Nanobody designs against a CZB domain-containing protein from Gammaproteobacteria

Target: MQHVIYNAATASFLNTTKLDHAVWKSSVYQLIEKPQHNHSVNSHTECRLGQWYFKGFGAENYQHLSNFKALDAPHKAVHEAGKAALNARQKGNLPEMVKQLHSMEDASMRVVHCIDNLMRDVYRA

Starting nanobody, numbered sequentially along the chain: QVQLVESGGGLVQAGGSLRLSCAASGFTFDEYFLYWYRQAPGKEREWVAAIDLRTGSTEYADSVKGRFTISRDNAKNTVYLQMNSLKPEDTAVYYCYVPGYRGYWGQGTQVTVSA

Predicted complex (target, then binder):
């Protein structure tokens, strides 16, 4: 009973973090359109998924799963590429900005894939 | 409400040309980036080209530079990918993608390049 409840809540949480990252990416595109000097986006350790992954329920219960381990690299890549795109925008390096934006999108597809695989594993546990 | 529809794919011999179209409805292009991706059987989707529709700035993957050209027709809300000097390794389903709050993918159009 308890494992079923925890697993359902975890899968629901993970599903919502896809939306968080869609919103996060949207913030990157908005800042590219209208740059603001004192506005930045968070790192992969600071978002809800990152908190769950490094310090939260995920870290406590799912570190043994290969799909949990596989999530960190693409998740970090999303956040680093988005920040690099904003930096390139501020320097006026538009070719580098576009390069970093597509890298962000490529990594985001891997994050979604990893989240889906992890949700499947969590339901089996 | 937003839709992206790719067209213009087909079978072509190596060295030939095709022009793909990505027609958009439900929004205007001038606020967005548009990306072309492709996916060969058994492979991950890979980025091909991008256009910043606000500025007209374009970038291309190294594997297609000098052979592929992105252009646009804002009156038709359509972006084109002109593909010249096609190679068998260009065989894939080609997708357009508009990133943003929800992100939008087209259905894809098949390009097959025979040796």
């Amino acid at each position: 009973m308890q494992h079923v409840i925890y697993n359902a809540a975890t899968a629901s949480f993970l599903n919502t973090t896809k939306l968080d990252h869609a919103v996060w990416k949207s913030s990157v595109y908005q800042l590219i359109e209208k740059p603001q000097h004192n506005h930045s986006v968070n790192s992969h350790t600071e978002c809800r998924l990152g908190q769950w992954y490094f310090k939260g329920f995920g870290a406590e219960n799912y570190q043994h799963l290969s799909n949990f381990k596989a999530l960190d690299a693409p998740h970090k890549a999303v956040h680093e590429a988005g920040k690099a795109a904003l930096n390139a925008r501020q320097k006026g390096n538009l070719p580098e900005m576009v390069k970093q934006l597509h890298s962000m999108e490529d990594a985001s597809m891997r994050v979604v894939h990893c989240i889906d695989n992890l949700m499947r594993d969590v339901y089996r546990a | 409400q937003v839709q992206l529809v790719e067209s213009g794919g087909g079978l072509v011999q190596a060295g030939g040309s095709l022009r793909l179209s990505c027609a958009a409805s439900g929004f205007t292009f001038d606020e967005y980036f548009l990306y072309w991706y492709r996916q060969a059987p058994g492979k991950e989707r890979e980025w091909v080209a991008a256009i910043d529709l606000r500025t007209g700035s374009t970038e291309y993957a190294d594997s297609v530079k000098g052979r592929f050209t992105i252009s646009r027709d804002n009156a038709k809300n359509t972006v084109y990918l002109q593909m010249n000097s096609l190679k068998p390794e260009d065989t894939a389903v080609y997708y357009c993608y508009v990133p943003g709050y929800r992100g939008y993918w087209g259905q894809g159009t098949q390009v097959t390049v025979s040796a």

All structures and effects on binding here are a prediction model's estimates, and none has been measured.

Design 1. What does Y101S, in the binder's CDR3, do to the starting design? Prediction: It ranks lower. The tyrosine packs against target V23 and S26, whereas serine only grazes A22 and S26, and binder E59 loses target P95. The smaller side chain probably leaves this patch less well covered. The start remains the running best.

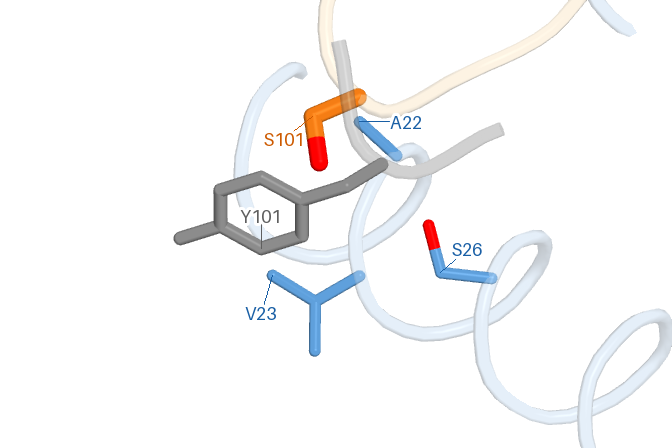
Y101S near target A22, V23 and S26, with the old side chain gray, the new one orange and target residues blue. Each close-up shows one of several predicted models, with close polar atoms joined by dashes; only those that persist from model to model count as bonds in the text.

Design 2. How does E59W in CDR2 fare? Prediction: This design ranks higher and becomes the running best. Glutamate lies against target P95 and V98, tryptophan against V98 alone. Binder P99 gains target E105, while binder F33 loses target I32. An aromatic ring may suit the nonpolar valine, though these mixed changes offer no clear explanation.

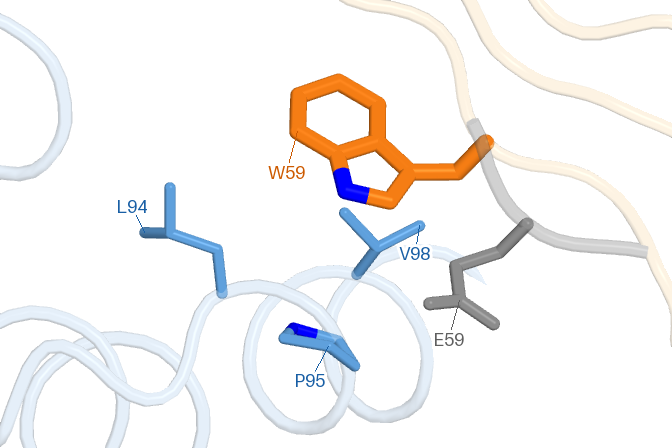
E59W beside target L94, P95 and V98.

Design 3. With W59 in place, what follows from R54Q in CDR2? Prediction: The variant ranks far lower, with no dependable pose. Arginine rests against target E33, and neutral glutamine cannot complement that residue's negative charge. This pairing may help hold the loop in position, and R54 stays.

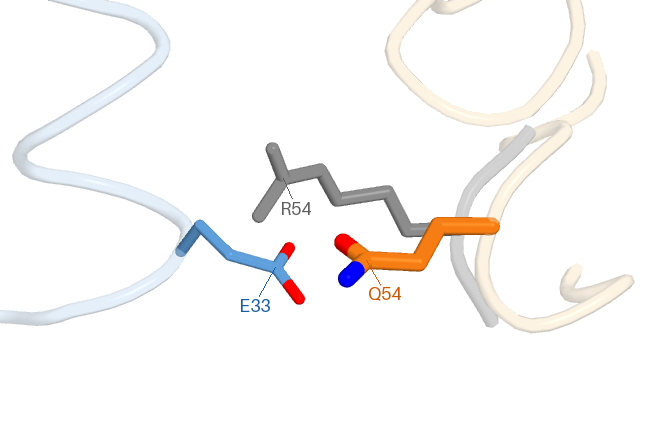
R54Q near target E33, overlaid on the running best's pose.

Design 4. What about S57W/P99F/Y101S, spanning CDR2 and CDR3? Prediction: Together they rank far lower, and the binder cannot be placed reliably. In the running best, S57 has no lasting contact, P99 sits against target Y29 and E105, and Y101 now meets target L19. This design alone cannot show which mutation is responsible.

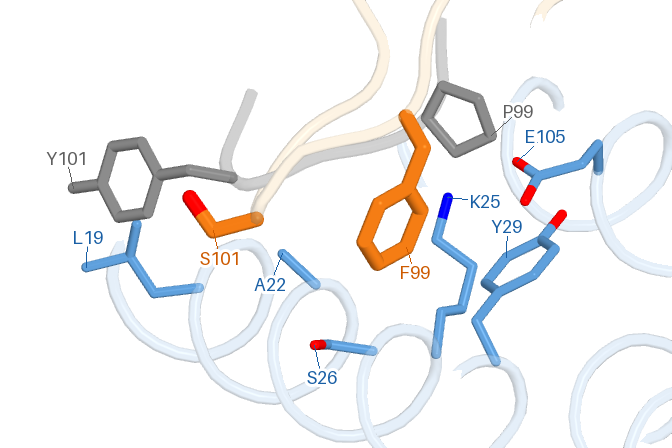
P99F/Y101S overlaid on the running best's pose, near target L19, Y29 and E105.

Design 5. How do the aromatic replacements Y32W/Y97T/Y101F, in CDR1 and CDR3, compare? Prediction: They rank far below the running best and leave the pose uncertain. The original Y32 touches target Y29 and Q30, Y101 touches L19, and Y97 hydrogen-bonds to E105 while packing on it and M109. Threonine is probably too short for that bond, but its effect is not isolated.

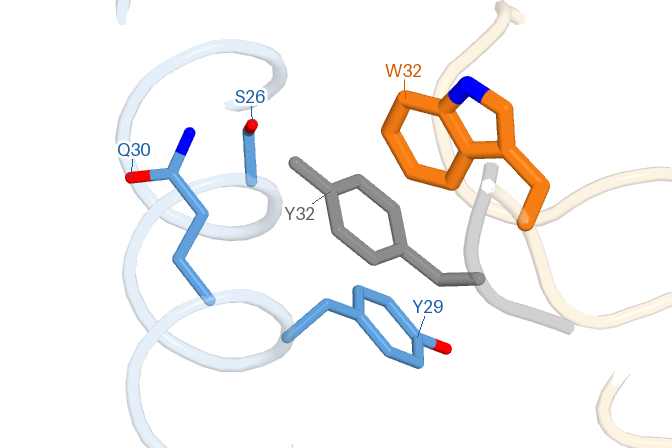
Y32W near target S26, Y29 and Q30, overlaid on the running best's pose.

Design 6. What happens with Y101N in CDR3? Prediction: The rank is about the same. Tyrosine's packing on target L19 gives way to a backbone hydrogen bond with target S26. One interaction may offset the other, and the running best keeps Y101.

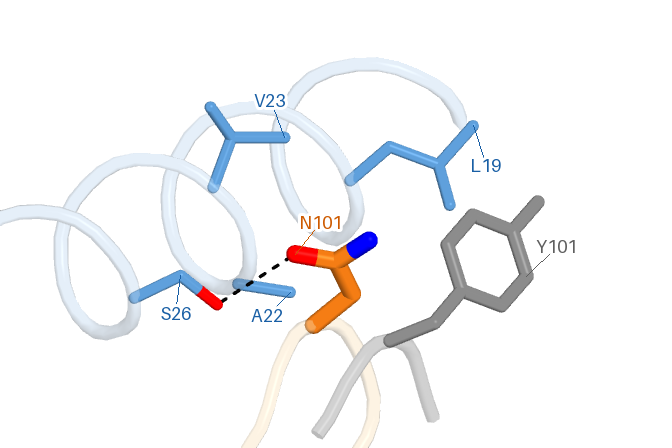
Y101N among target L19, A22, V23 and S26.

Design 7. What does P99F do by itself? Prediction: It ranks far lower, without a trustworthy pose. Proline fits against target Y29 and E105 and restricts the CDR3 backbone. Phenylalanine adds bulk and removes that restraint, either of which could disturb the fit. This mutation could be enough to explain design 4.

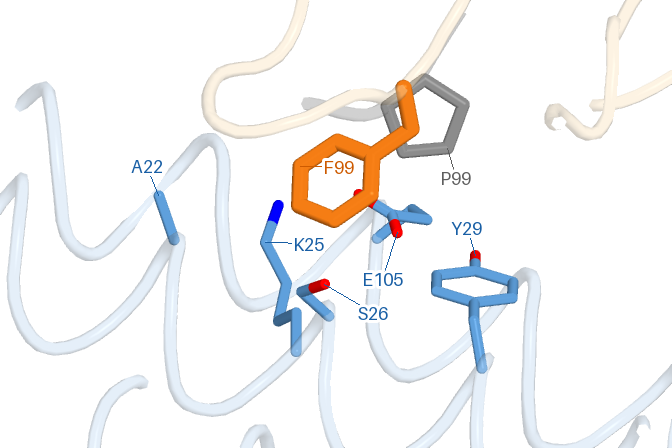
P99F overlaid on the running best's pose, near target K25, Y29 and E105.

Design 8. And S57W by itself? Prediction: This too ranks far lower, and no reliable pose emerges. Serine makes no persistent target contact, so lost packing at this position is not the explanation. The large ring may be hard to accommodate among its present CDR2 neighbours.

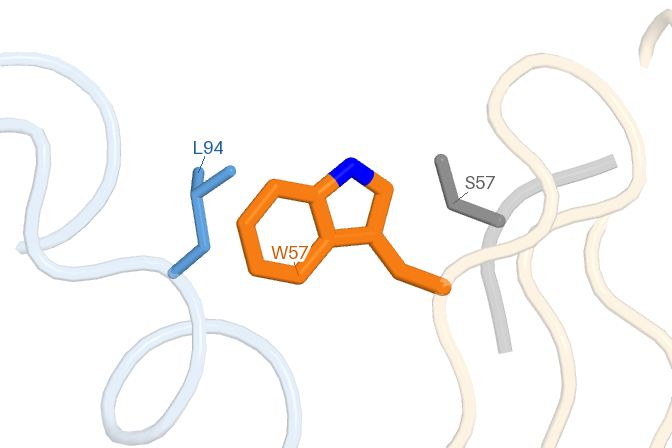
S57W near target L94.

Design 9. How does Y101S fare now that W59 is present? Prediction: It ranks level with the running best and is not kept. Serine only brushes target L19, A22 and S26, where tyrosine packs on L19. Binder F33 regains target I32, and binder Y35 loses target H102. Comparison with design 1 suggests that the value of Y101 depends on the rest of the binder.

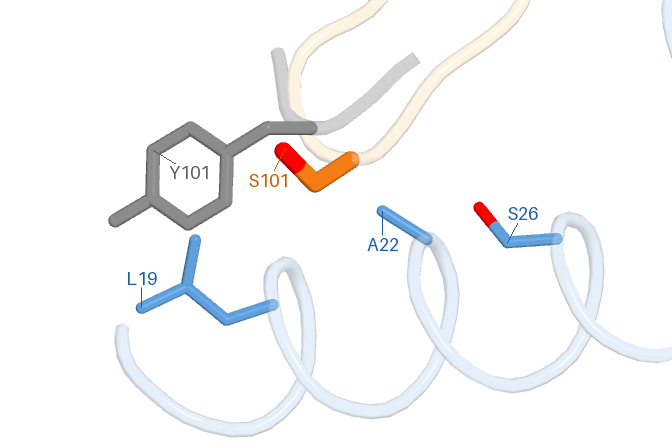
Y101S beside target L19, A22 and S26.

Design 10. What comes of E31S in CDR1? Prediction: It ranks higher, so the running best becomes E31S/E59W. Neither glutamate nor serine touches the target consistently, and binder Y35 and P99 lose their packing on target H102 and E105, respectively. The contacts do not explain the gain, which might reflect loop shape or the removal of a negative charge.

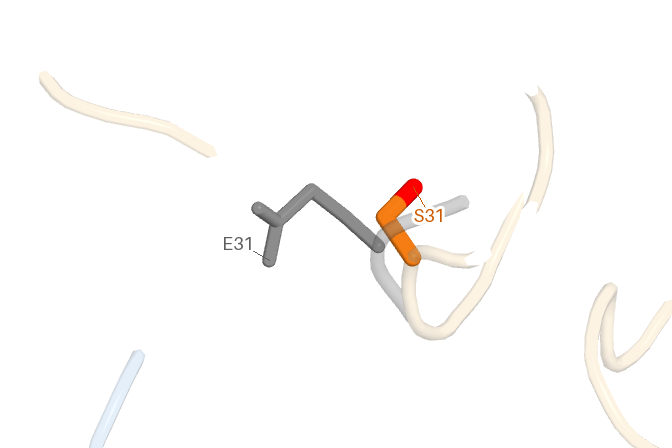
E31S, with no target residue close enough to draw.

Design 11. What does S57W do with S31 in place? Prediction: Again it ranks far lower. Like serine, the tryptophan finds no stable contact, and binder Y32 loses its packing on target E33. In this setting the ring appears to add bulk without covering any target surface.

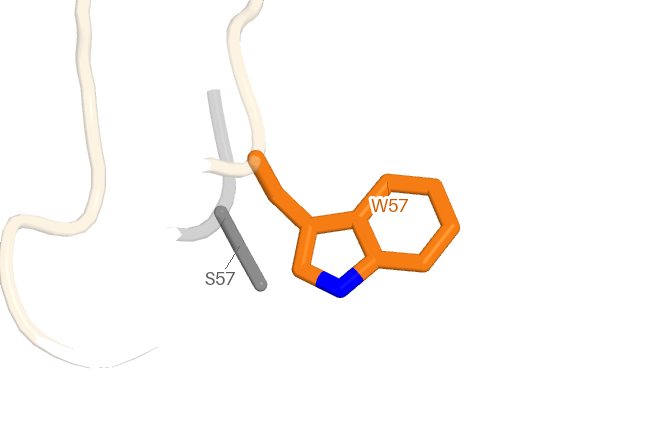
S57W, with no target residue within drawing range.

Design 12. What about D52W/S57W/W59E, all in CDR2? Prediction: The combination ranks higher and is the new running best. D52 and S57 have no regular target contacts, but W52 packs against target I32, E33, R89, L94 and M97 and hydrogen-bonds to E33, while W57 covers L94 and P95. The restored E59 touches P95 as well as V98. Binder R54 gains packing on target E33, though it also nears the like-charged R89. Burying this largely nonpolar patch plausibly drives the gain. No mutation earns sole credit, and designs 8 and 11 suggest that W57 needs one or both accompanying changes.

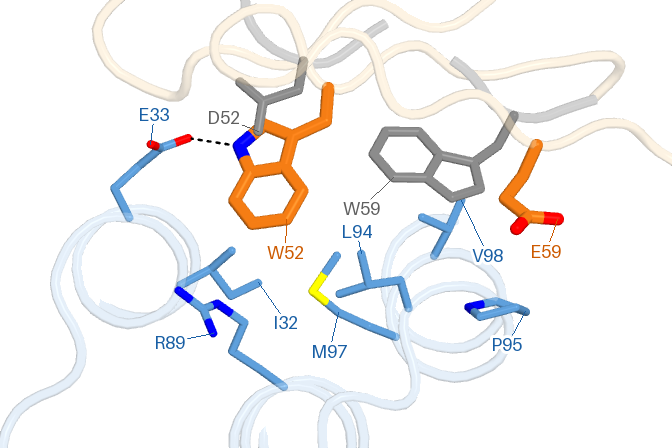
D52W/W59E against target I32, E33, R89, L94, P95, M97 and V98.

Design 13. What is the effect of Y35L in CDR1? Prediction: The design ranks far lower and has no convincing pose. Tyrosine hydrogen-bonds to target Y29 and packs against target E105. Leucine is shorter and has neither ring nor hydroxyl, so nonpolar bulk alone seems insufficient here.

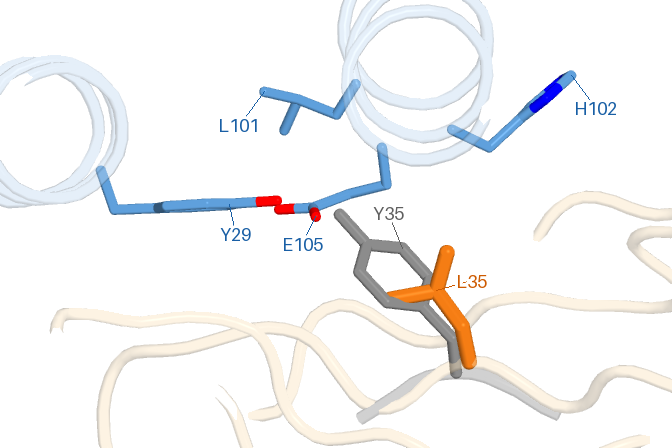
Y35L overlaid on the running best's pose, near target Y29, L101, H102 and E105.

Design 14. How does G100W in CDR3 compare? Prediction: Its rank is essentially unchanged, and G100 stays. Glycine just grazes target A22, and tryptophan makes no lasting contact. Binder Y32 gains a backbone hydrogen bond with target E33 and binder Y35 regains target H102, without a net benefit. The new ring probably points away from the interface.

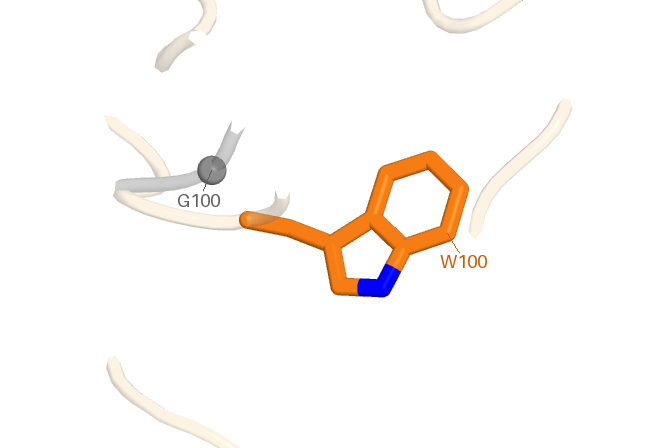
G100W, with no target residue near enough to show.

Design 15. What follows from Y97D/P99F/Y101L in CDR3? Prediction: This set ranks far lower. D97 loses tyrosine's hydrogen bond and packing with target E105, F99 keeps target Y29 but not E105, and L101 leaves target L19. Binder Y37 also loses its hydrogen bond to target D106 and its packing on M109. Aspartate may be repelled by this acidic patch, but P99F is already costly in design 7, so the cause is unresolved.

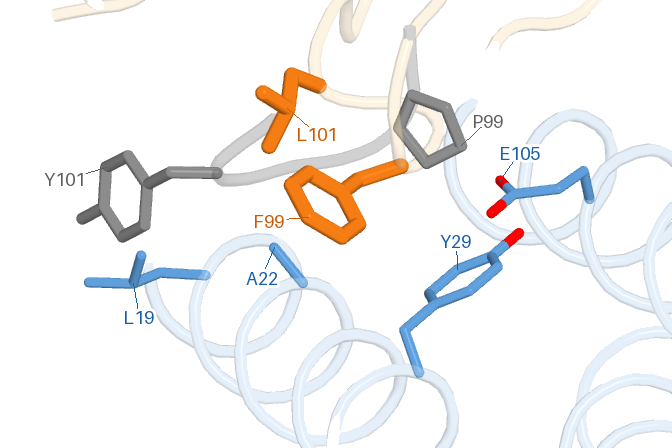
P99F/Y101L near target L19, A22, Y29 and E105.

Design 16. How does S31Y/Y32F/Y97N, across CDR1 and CDR3, fare? Prediction: It ranks well below the running best, a large drop. Position 31 still has no steady contact, and F32 adds target Y29 and Q30 to its packing on E33. N97, however, loses both the hydrogen bond and the packing with target E105. That loss is the likeliest cause, although it is not tested alone.

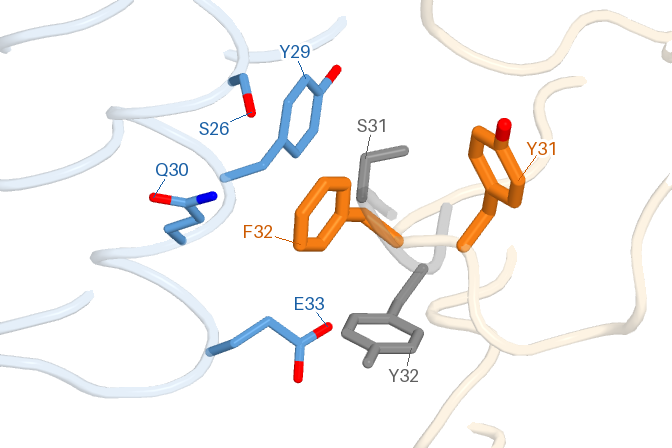
S31Y/Y32F near target S26, Y29, Q30 and E33.

Design 17. What does G100D in CDR3 change? Prediction: It ranks neither higher nor lower to any clear degree, and is not kept. Aspartate gives up glycine's faint touch on target A22 and finds no other partner. With design 14, this suggests a tolerant position outside the main interface.

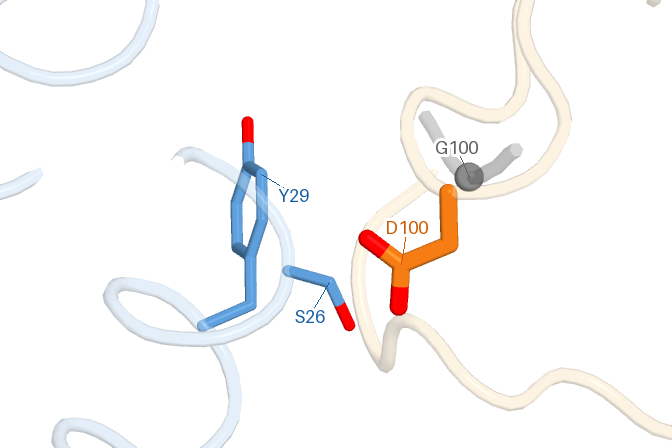
G100D near target S26 and Y29.

Design 18. What happens with Y32Q/Y35R/Y97F in CDR1 and CDR3? Prediction: The result ranks far lower. The pose shifts, and Q32 leaves target E33. R35 keeps a hydrogen bond to target Y29 but no longer packs on E105, while F97 packs on E105 without a hydroxyl to bond to it. In the framework, binder Y37 trades target D106 and M109 for packing and a hydrogen bond with H102, and binder W47 moves from H102 to V98. The original tyrosines may together fix the binder's orientation.

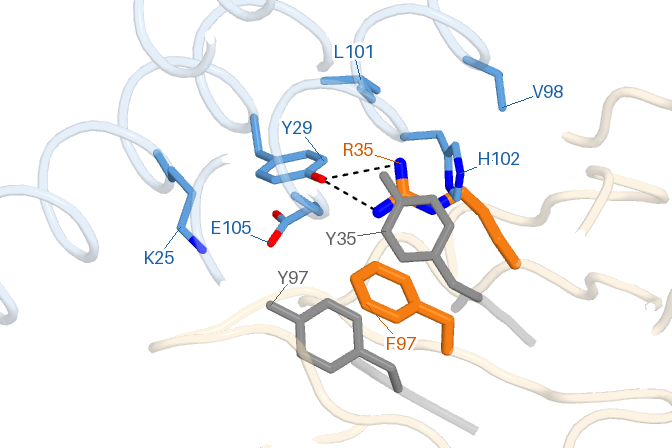
Y35R/Y97F among target K25, Y29, V98, L101, H102 and E105.

The best overall is design 12, which carries E31S/D52W/S57W, with position 59 back to its original glutamate. It ranks far higher than the start, and its interface is predicted with confidence.

Final sequence: QVQLVESGGGLVQAGGSLRLSCAASGFTFDSYFLYWYRQAPGKEREWVAAIWLRTGWTEYADSVKGRFTISRDNAKNTVYLQMNSLKPEDTAVYYCYVPGYRGYWGQGTQVTVSA

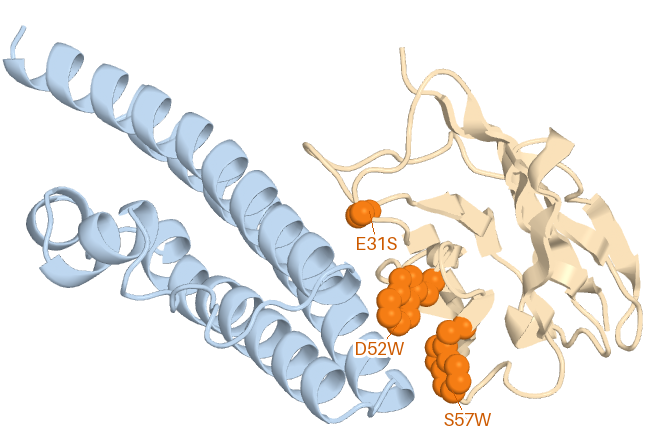
The final complex, with the target pale blue, the binder pale orange and side chains that differ from the start as orange spheres.

On this helical target surface, the predictions favor aromatic side chains that combine packing with hydrogen bonds. Binder Y35 bonds to target Y29, Y97 to E105 and Y37 to D106, while F33 covers target Y29, I32, M97 and L101 and compact P99 fits against Y29 and E105. In CDR2, they favor W52 and W57 together with E59, spread over the patch around target L94, P95 and M97, and a positive R54 forming a salt bridge with target E33. Small, neutral serine is preferred to glutamate at binder position 31. The framework also contributes modelled contacts, though these positions are never mutated: E44 pairs with target R110, W47 packs on H102 and W105 on M109.

The predictions argue against Y35L, R54Q, P99F and S57W on its own. Every design replacing Y97 also ranks far lower, although always alongside other mutations. Binder position 100, and position 101 in some backgrounds, tolerate change but offer no predicted gain in binding.